Biochemist: A phenylalanine sits beside a proline in a loop of our target, a cupin type-2 domain-containing protein from Parabacteroides.

The target sequence is: MEQKMTTISGKNFTSIETGSMNEWKEKVFLKDVTSATATEISISTLQPNEAVPFFHAHKQNEETYIILSGKGDFQVDDQCFPIQSGSVVRVAPEGNRSMRNTANEPMHYIVVQAKQHSLEQFTFTDAAITEQTPLWK

The starting nanobody, numbered sequentially, is: QVQLVESGGGLVQAGGSLRLSCAASGFTSNNRLVAWYRQAPGKEREWVAAIAIQLGLTKYADSVKGRFTISRDNAKNTVYLQMNSLKPEDTAVYYCYVKQLGEYWGQGTQVTVSA

Predicted starting complex, target first:
Amino acid sequence: MEQKMTTISGKNFTSIETGSMNEWKEKVFLKDVTSATATEISISTLQPNEAVPFFHAHKQNEETYIILSGKGDFQVDDQCFPIQSGSVVRVAPEGNRSMRNTANEPMHYIVVQAKQHSLEQFTFTDAAITEQTPLWK
Amino acid sequence: QVQLVESGGGLVQAGGSLRLSCAASGFTSNNRLVAWYRQAPGKEREWVAAIAIQLGLTKYADSVKGRFTISRDNAKNTVYLQMNSLKPEDTAVYYCYVKQLGEYWGQGTQVTVSA
């Protein structure tokens, strides 16, 4: 089931609304609705005491998991460690991973997929200051 | 209440095909692993194939790779196992298995492959 999302866009951007985290239900991939070209981002929820029921790895893409709420465990290969709101976990493509929510409340999280080794420029070497007048009041 | 209904088993000649179905109801999300297991008389139950419903990822036992295909129809909340090039050693009771908040097993469906 797809979530409906309000979209505002222009020549150089797409902005979408995914709603309150409490409204997140099924995993939703955002690349098509945002016309993303560099990352595949998803939003996800694990219900109370729910786990991802399998382990998996990737062929090419690195994943970064960002935990927004809940608490639980994250496992990569033979290492298992706690996660909670604010946890960030980077997993190399070959990392065999899974996770679970041990809380009595939903765990909401974001996954960012990108091709490993594609980070050639970063803020210091890629950003530039420009001039513009704010339109907000 | 969770319910799993298997169908599609039967008698088939070696080299033939069957499609098993596992219709599921009562689950609260697509964060599910659905698998087929089989058990031949006098043997332990063995894993055959699995599909992660949310991601569409599949995995197969070596003994069935290239011959069996697991798939899903989310609109019907049903998982299929297409079994091609069947061999007598594929004869078994096939069980649908679902993992989400708990583990759930179907009643099993008999597949018999005659020489």

How do they meet?

Structural biologist: That phenylalanine, target F54, lies against the binder's CDR2, while CDR1 and CDR3 reach target E50 and P53. Every structure and outcome here is computed rather than measured. Each variant is compared with the parent, the best design so far.

Biochemist: Would L57I+L101I disrupt binding?

Structural biologist: No, predicted binding looks undisturbed, and the parent stays. Like the leucines, I57 in CDR2 rests on target H56 and I101 in CDR3 on target E50, as suits such similar side chains. Binder L55 also picks up target H56, without evident benefit.

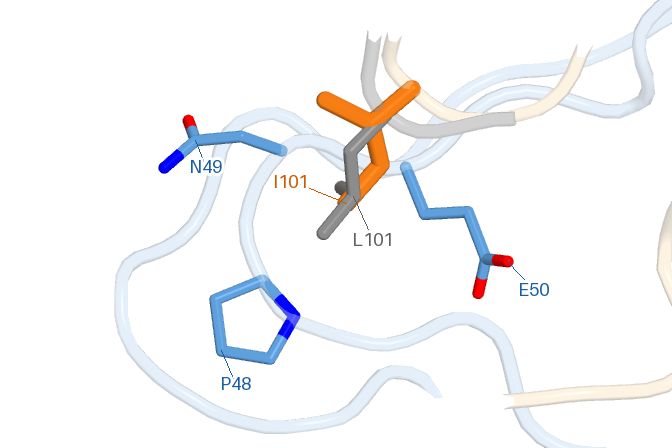
L101I near target P48, N49 and E50, with the old side chain gray, the new one orange and target residues blue. Here and below, any dashes link polar atoms that lie close in one sampled model; some don't hold up in repeat predictions, and the text doesn't count them.

Biochemist: Is L33R+L55F predicted to be the better binder?

Structural biologist: No, far worse. In the parent, L33 in CDR1 lies against target P53, and L55 against target K27, F29 and F54. The variant cannot be placed reliably; charge or bulk may suit these largely nonpolar contacts poorly.

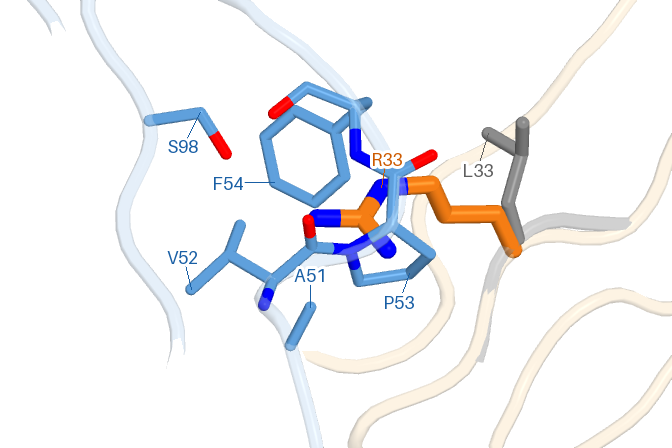
L33R, laid onto the parent's pose, near target P53 and F54.

Biochemist: Does L57I+K99R show enhanced affinity?

Structural biologist: No, predicted affinity falls sharply, and the pose becomes uncertain. Since L57I was tolerated earlier, suspicion falls on CDR3, where arginine's broad tip may not fit as K99 does against target P53.

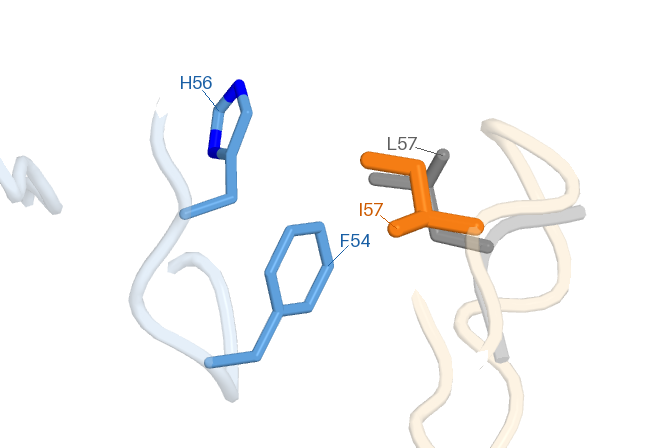
L57I near target F54 and H56.

Biochemist: Is N30F+N31S bad news for binding?

Structural biologist: Yes, it is predicted worse, with no dependable pose. In the parent's CDR1, N30 contacts target E26, and N31 hydrogen-bonds to target E50 and the A51 backbone. Serine may be too short for that bridge, or phenylalanine too bulky.

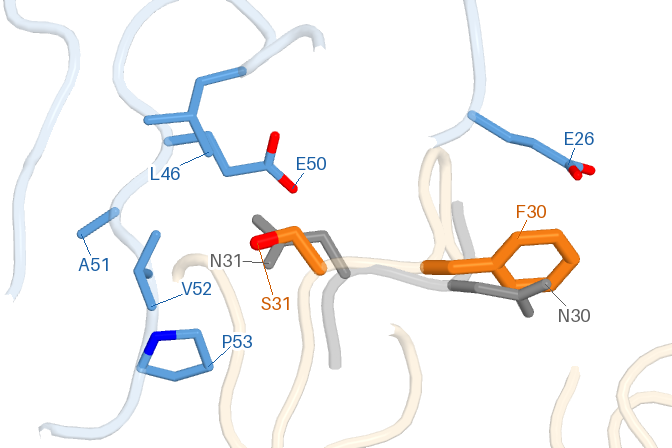
N30F+N31S near target E26, E50 and A51.

Biochemist: With only L33F+L55S, would binding remain the same?

Structural biologist: No, it is expected to drop steeply, and the placement is unclear. Phenylalanine could crowd target P53, while serine offers little of leucine's surface to target K27, F29 and F54.

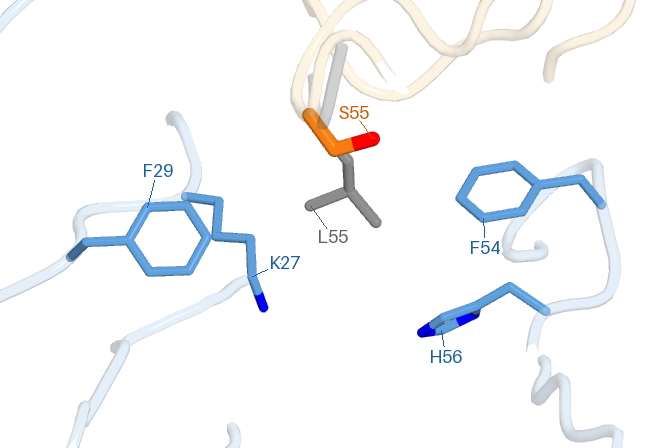
L55S, laid onto the parent's pose, near target K27, F29 and F54.

Biochemist: Would N31R+L33N disrupt binding?

Structural biologist: Yes, severely, in the prediction. Arginine might pair with target E50, but no convincing pose emerges. Losing N31's compact hydrogen bonding could be responsible, as could putting an amide against target P53.

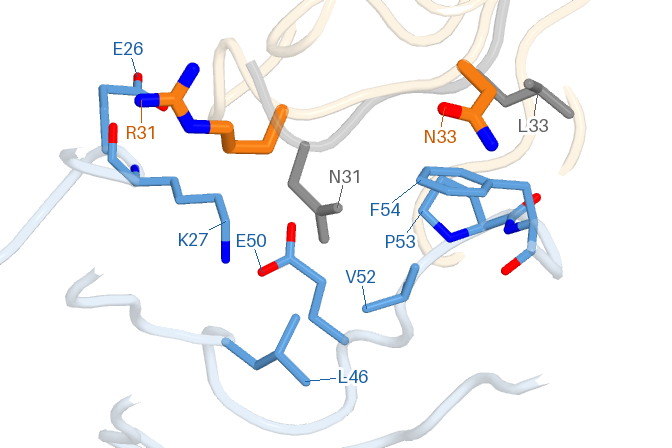
N31R+L33N, laid onto the parent's pose, near target E50 and P53.

Biochemist: Is L55Y+L101N predicted to bind better?

Structural biologist: Yes, better, and it becomes the parent. Y55 keeps target K27 and F54 but leaves F29. N101 trades leucine's packing on target E50 for a hydrogen bond to the target's N49 backbone, while binder Q100 loses its bond to E50. An amide plausibly suits that polar loop, though either mutation could explain the gain.

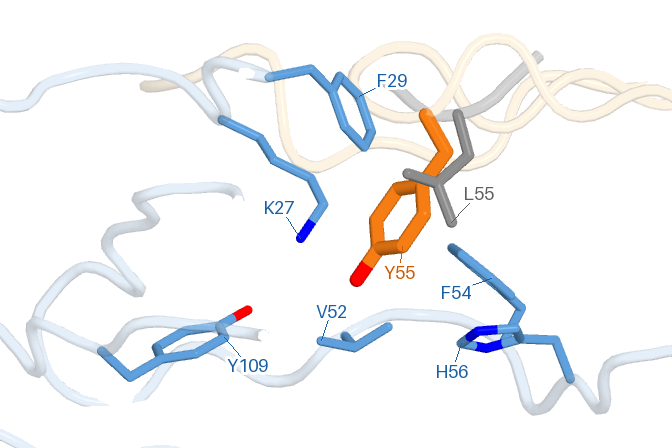
L55Y near target K27, F29 and F54.

Biochemist: Does L33F+A52Y enhance affinity?

Structural biologist: No, computed affinity is greatly diminished. Binder L33 now touches target F54 as well as P53, and binder A52 in CDR2 also meets F54. Two added rings may overfill that space, though the variant's pose is unresolved.

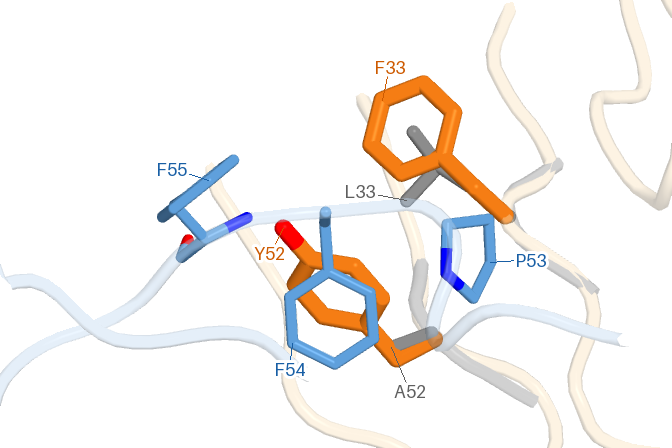
L33F+A52Y, laid onto the parent's pose, near target P53 and F54.

Biochemist: Does R32Y+Q54H spell trouble for binding?

Structural biologist: Yes, it is predicted far worse, with no trustworthy placement. R32 in CDR1 only grazes target P53, and Q54 in CDR2 leans on target K27. Those modest contacts don't explain such a loss.

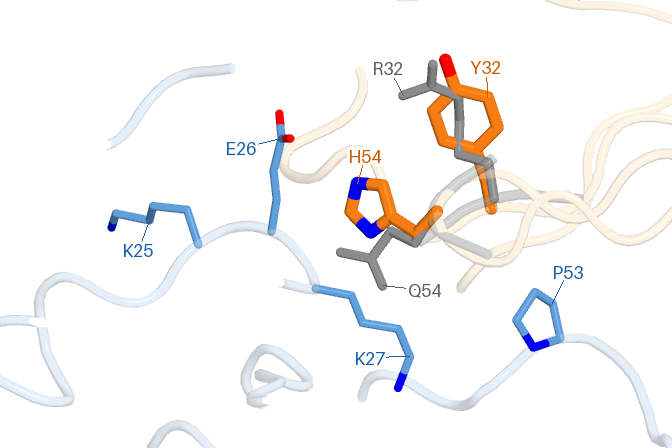
R32Y+Q54H near target K27 and P53.

Biochemist: Would N31K+L33M leave binding unchanged?

Structural biologist: No, modelled binding falls heavily, and the pose is doubtful. Lysine may not reproduce N31's bridge between target E50 and A51. Methionine stays nonpolar but lacks leucine's branched shape against target P53 and F54.

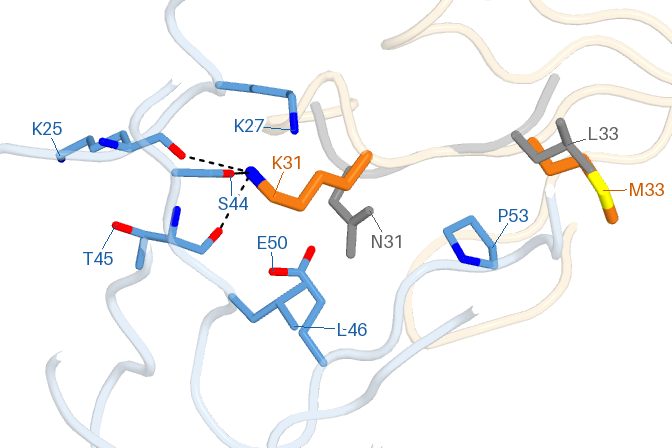
N31K+L33M near target E50 and P53.

Biochemist: Would Q100G+N101R disrupt binding?

Structural biologist: No, predicted binding is comparable, so the parent stays. Binder Q100 only brushes target E50, and G100 only brushes P53. R101 exchanges the target's N49 backbone for that of P48 and forms a salt bridge with E50. Glycine's flexibility or the cost of desolvating charges may offset that.

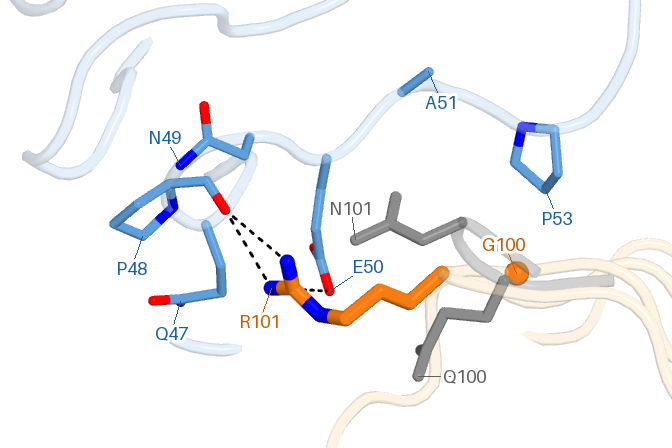
Q100G+N101R near target P48, N49, E50 and P53.

Biochemist: Is L33F+Q54R the better predicted binder?

Structural biologist: No, much worse, without a credible pose. Arginine puts positive charge where glutamine meets target K27, and phenylalanine may again crowd target P53 and F54. Either could hurt.

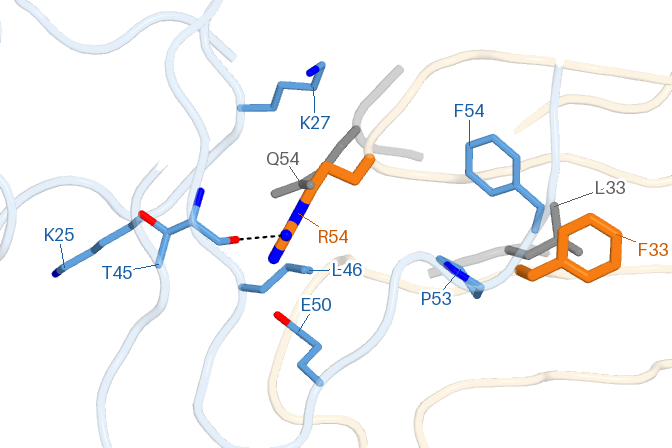
L33F+Q54R near target K27, P53 and F54.

Biochemist: Does Q54A+L57Y show enhanced affinity?

Structural biologist: Yes, predicted affinity rises, and both mutations carry forward. Binder A54 still touches target K27. Where L57 only skims target F54 and H56, Y57 lies against H56 and H58 and hydrogen-bonds to Q113. A long, polar-tipped ring seems suited to those histidines, although alanine may contribute too.

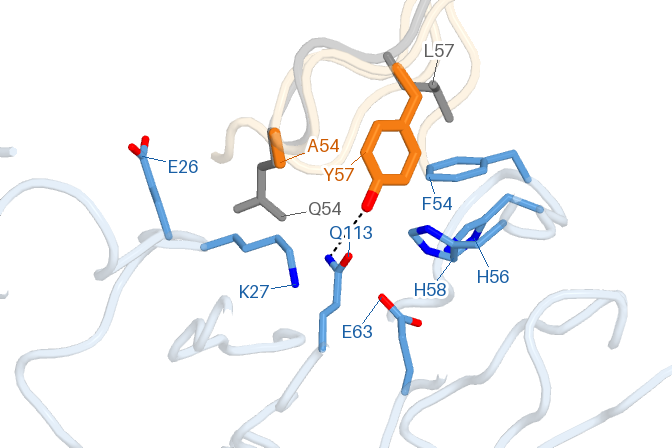
Q54A+L57Y near target K27, H56, H58 and Q113.

Biochemist: Is N30S+Y55L bad news for binding?

Structural biologist: Yes, very bad in the prediction, which finds no reliable pose. The parent's N30 hydrogen-bonds to target E26, and Y55 covers target K27 and F54. Leucine served in the starting design, so the shorter serine is suspect, but leucine's neighbors have since changed.

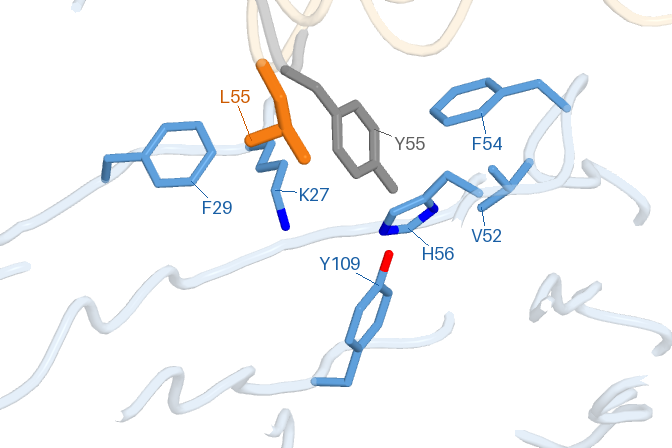
Y55L, laid onto the parent's pose, near target K27, F29 and F54.

Biochemist: If A54D+Y55N were the only difference, would binding hold steady?

Structural biologist: No, a large decrease is predicted. Aspartate might complement target K27, which binder A54 touches, yet the placement is uncertain. Burying a charge may be costly, or asparagine may be too short to cover K27 and F54.

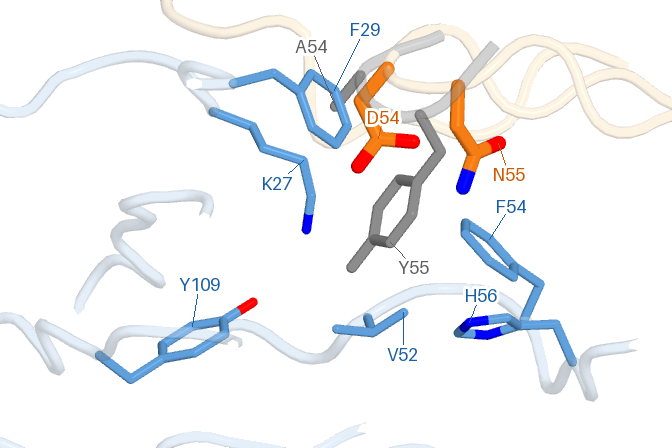
A54D+Y55N near target K27, F29 and F54.

Biochemist: Would S29G+Y55Q disrupt binding?

Structural biologist: No, it enhances predicted binding and becomes the parent. Q55 keeps target K27 and F54 and regains F29. In CDR1, G29 gives up serine's hydrogen bond to target E50 and just grazes K25 and E26, while binder N30 switches its bond from E26 to the K27 backbone. Glycine may let the loop resettle, or glutamine's flexible reach may fit better.

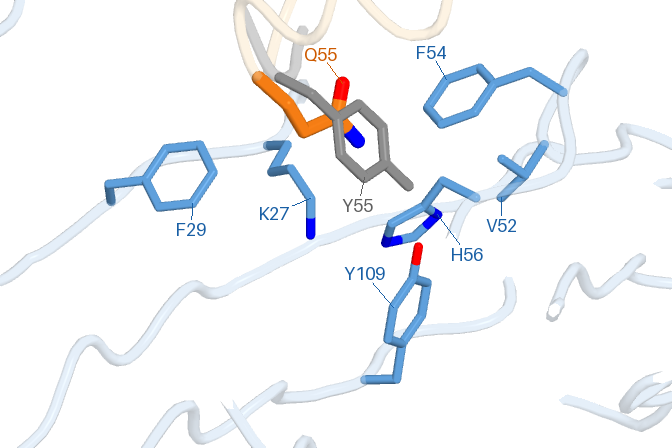
Y55Q near target K27, F29 and F54.

Biochemist: Is G29I+Y57H predicted to be the better binder?

Structural biologist: No, far worse, with the pose in doubt. Isoleucine could stiffen or crowd CDR1 beside target K25 and E26, and histidine may not span target H56 and H58 as tyrosine does.

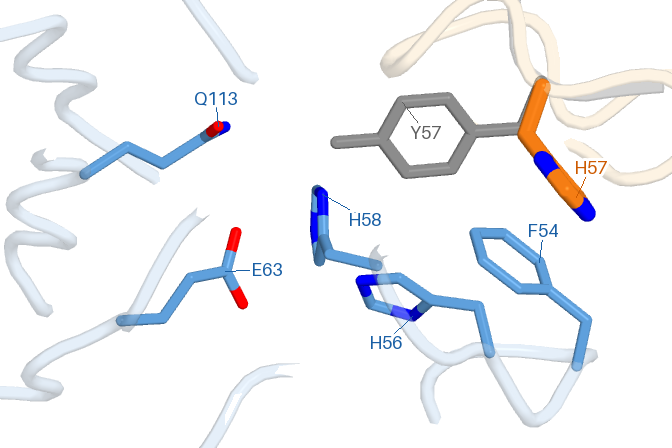
Y57H, laid onto the parent's pose, near target H56 and H58.

Biochemist: Which design comes out best?

Structural biologist: The one carrying S29G+Q54A+L55Q+L57Y+L101N. It is predicted to bind far better than the start, with moderate confidence in its interface.

Its sequence is: QVQLVESGGGLVQAGGSLRLSCAASGFTGNNRLVAWYRQAPGKEREWVAAIAIAQGYTKYADSVKGRFTISRDNAKNTVYLQMNSLKPEDTAVYYCYVKQNGEYWGQGTQVTVSA

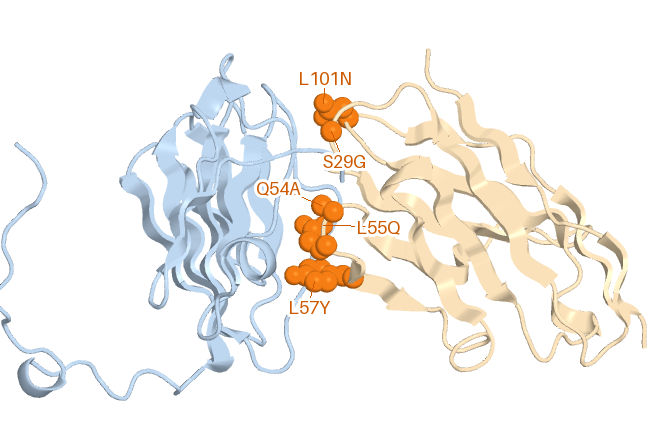
The final complex, target pale blue and binder pale orange, with side chains that differ from the start as orange spheres.

Biochemist: What does this target want from a binder?

Structural biologist: The predictions favor compact nonpolar side chains, binder L33 and A52, against target F54, with L33 and K99 on target P53. They favor asparagines at binder positions 30 and 31, bonding to the target's K27 backbone and to E50 and the A51 backbone, respectively.

In CDR2, they favor alanine at 54 beside target K27, enough reach at 55 to pack on K27 and F54, as glutamine and tyrosine have, and tyrosine at 57 against target H56 and H58. Binder positions 100 and 101 look more forgiving, with N101 finally resting on target E50.

Because mutations come in pairs, individual blame remains an inference. Still, the predictions argue against replacing binder L33 or N31, adding bulk around target P53 and F54, putting charge at binder position 54, or using serine or asparagine at 55.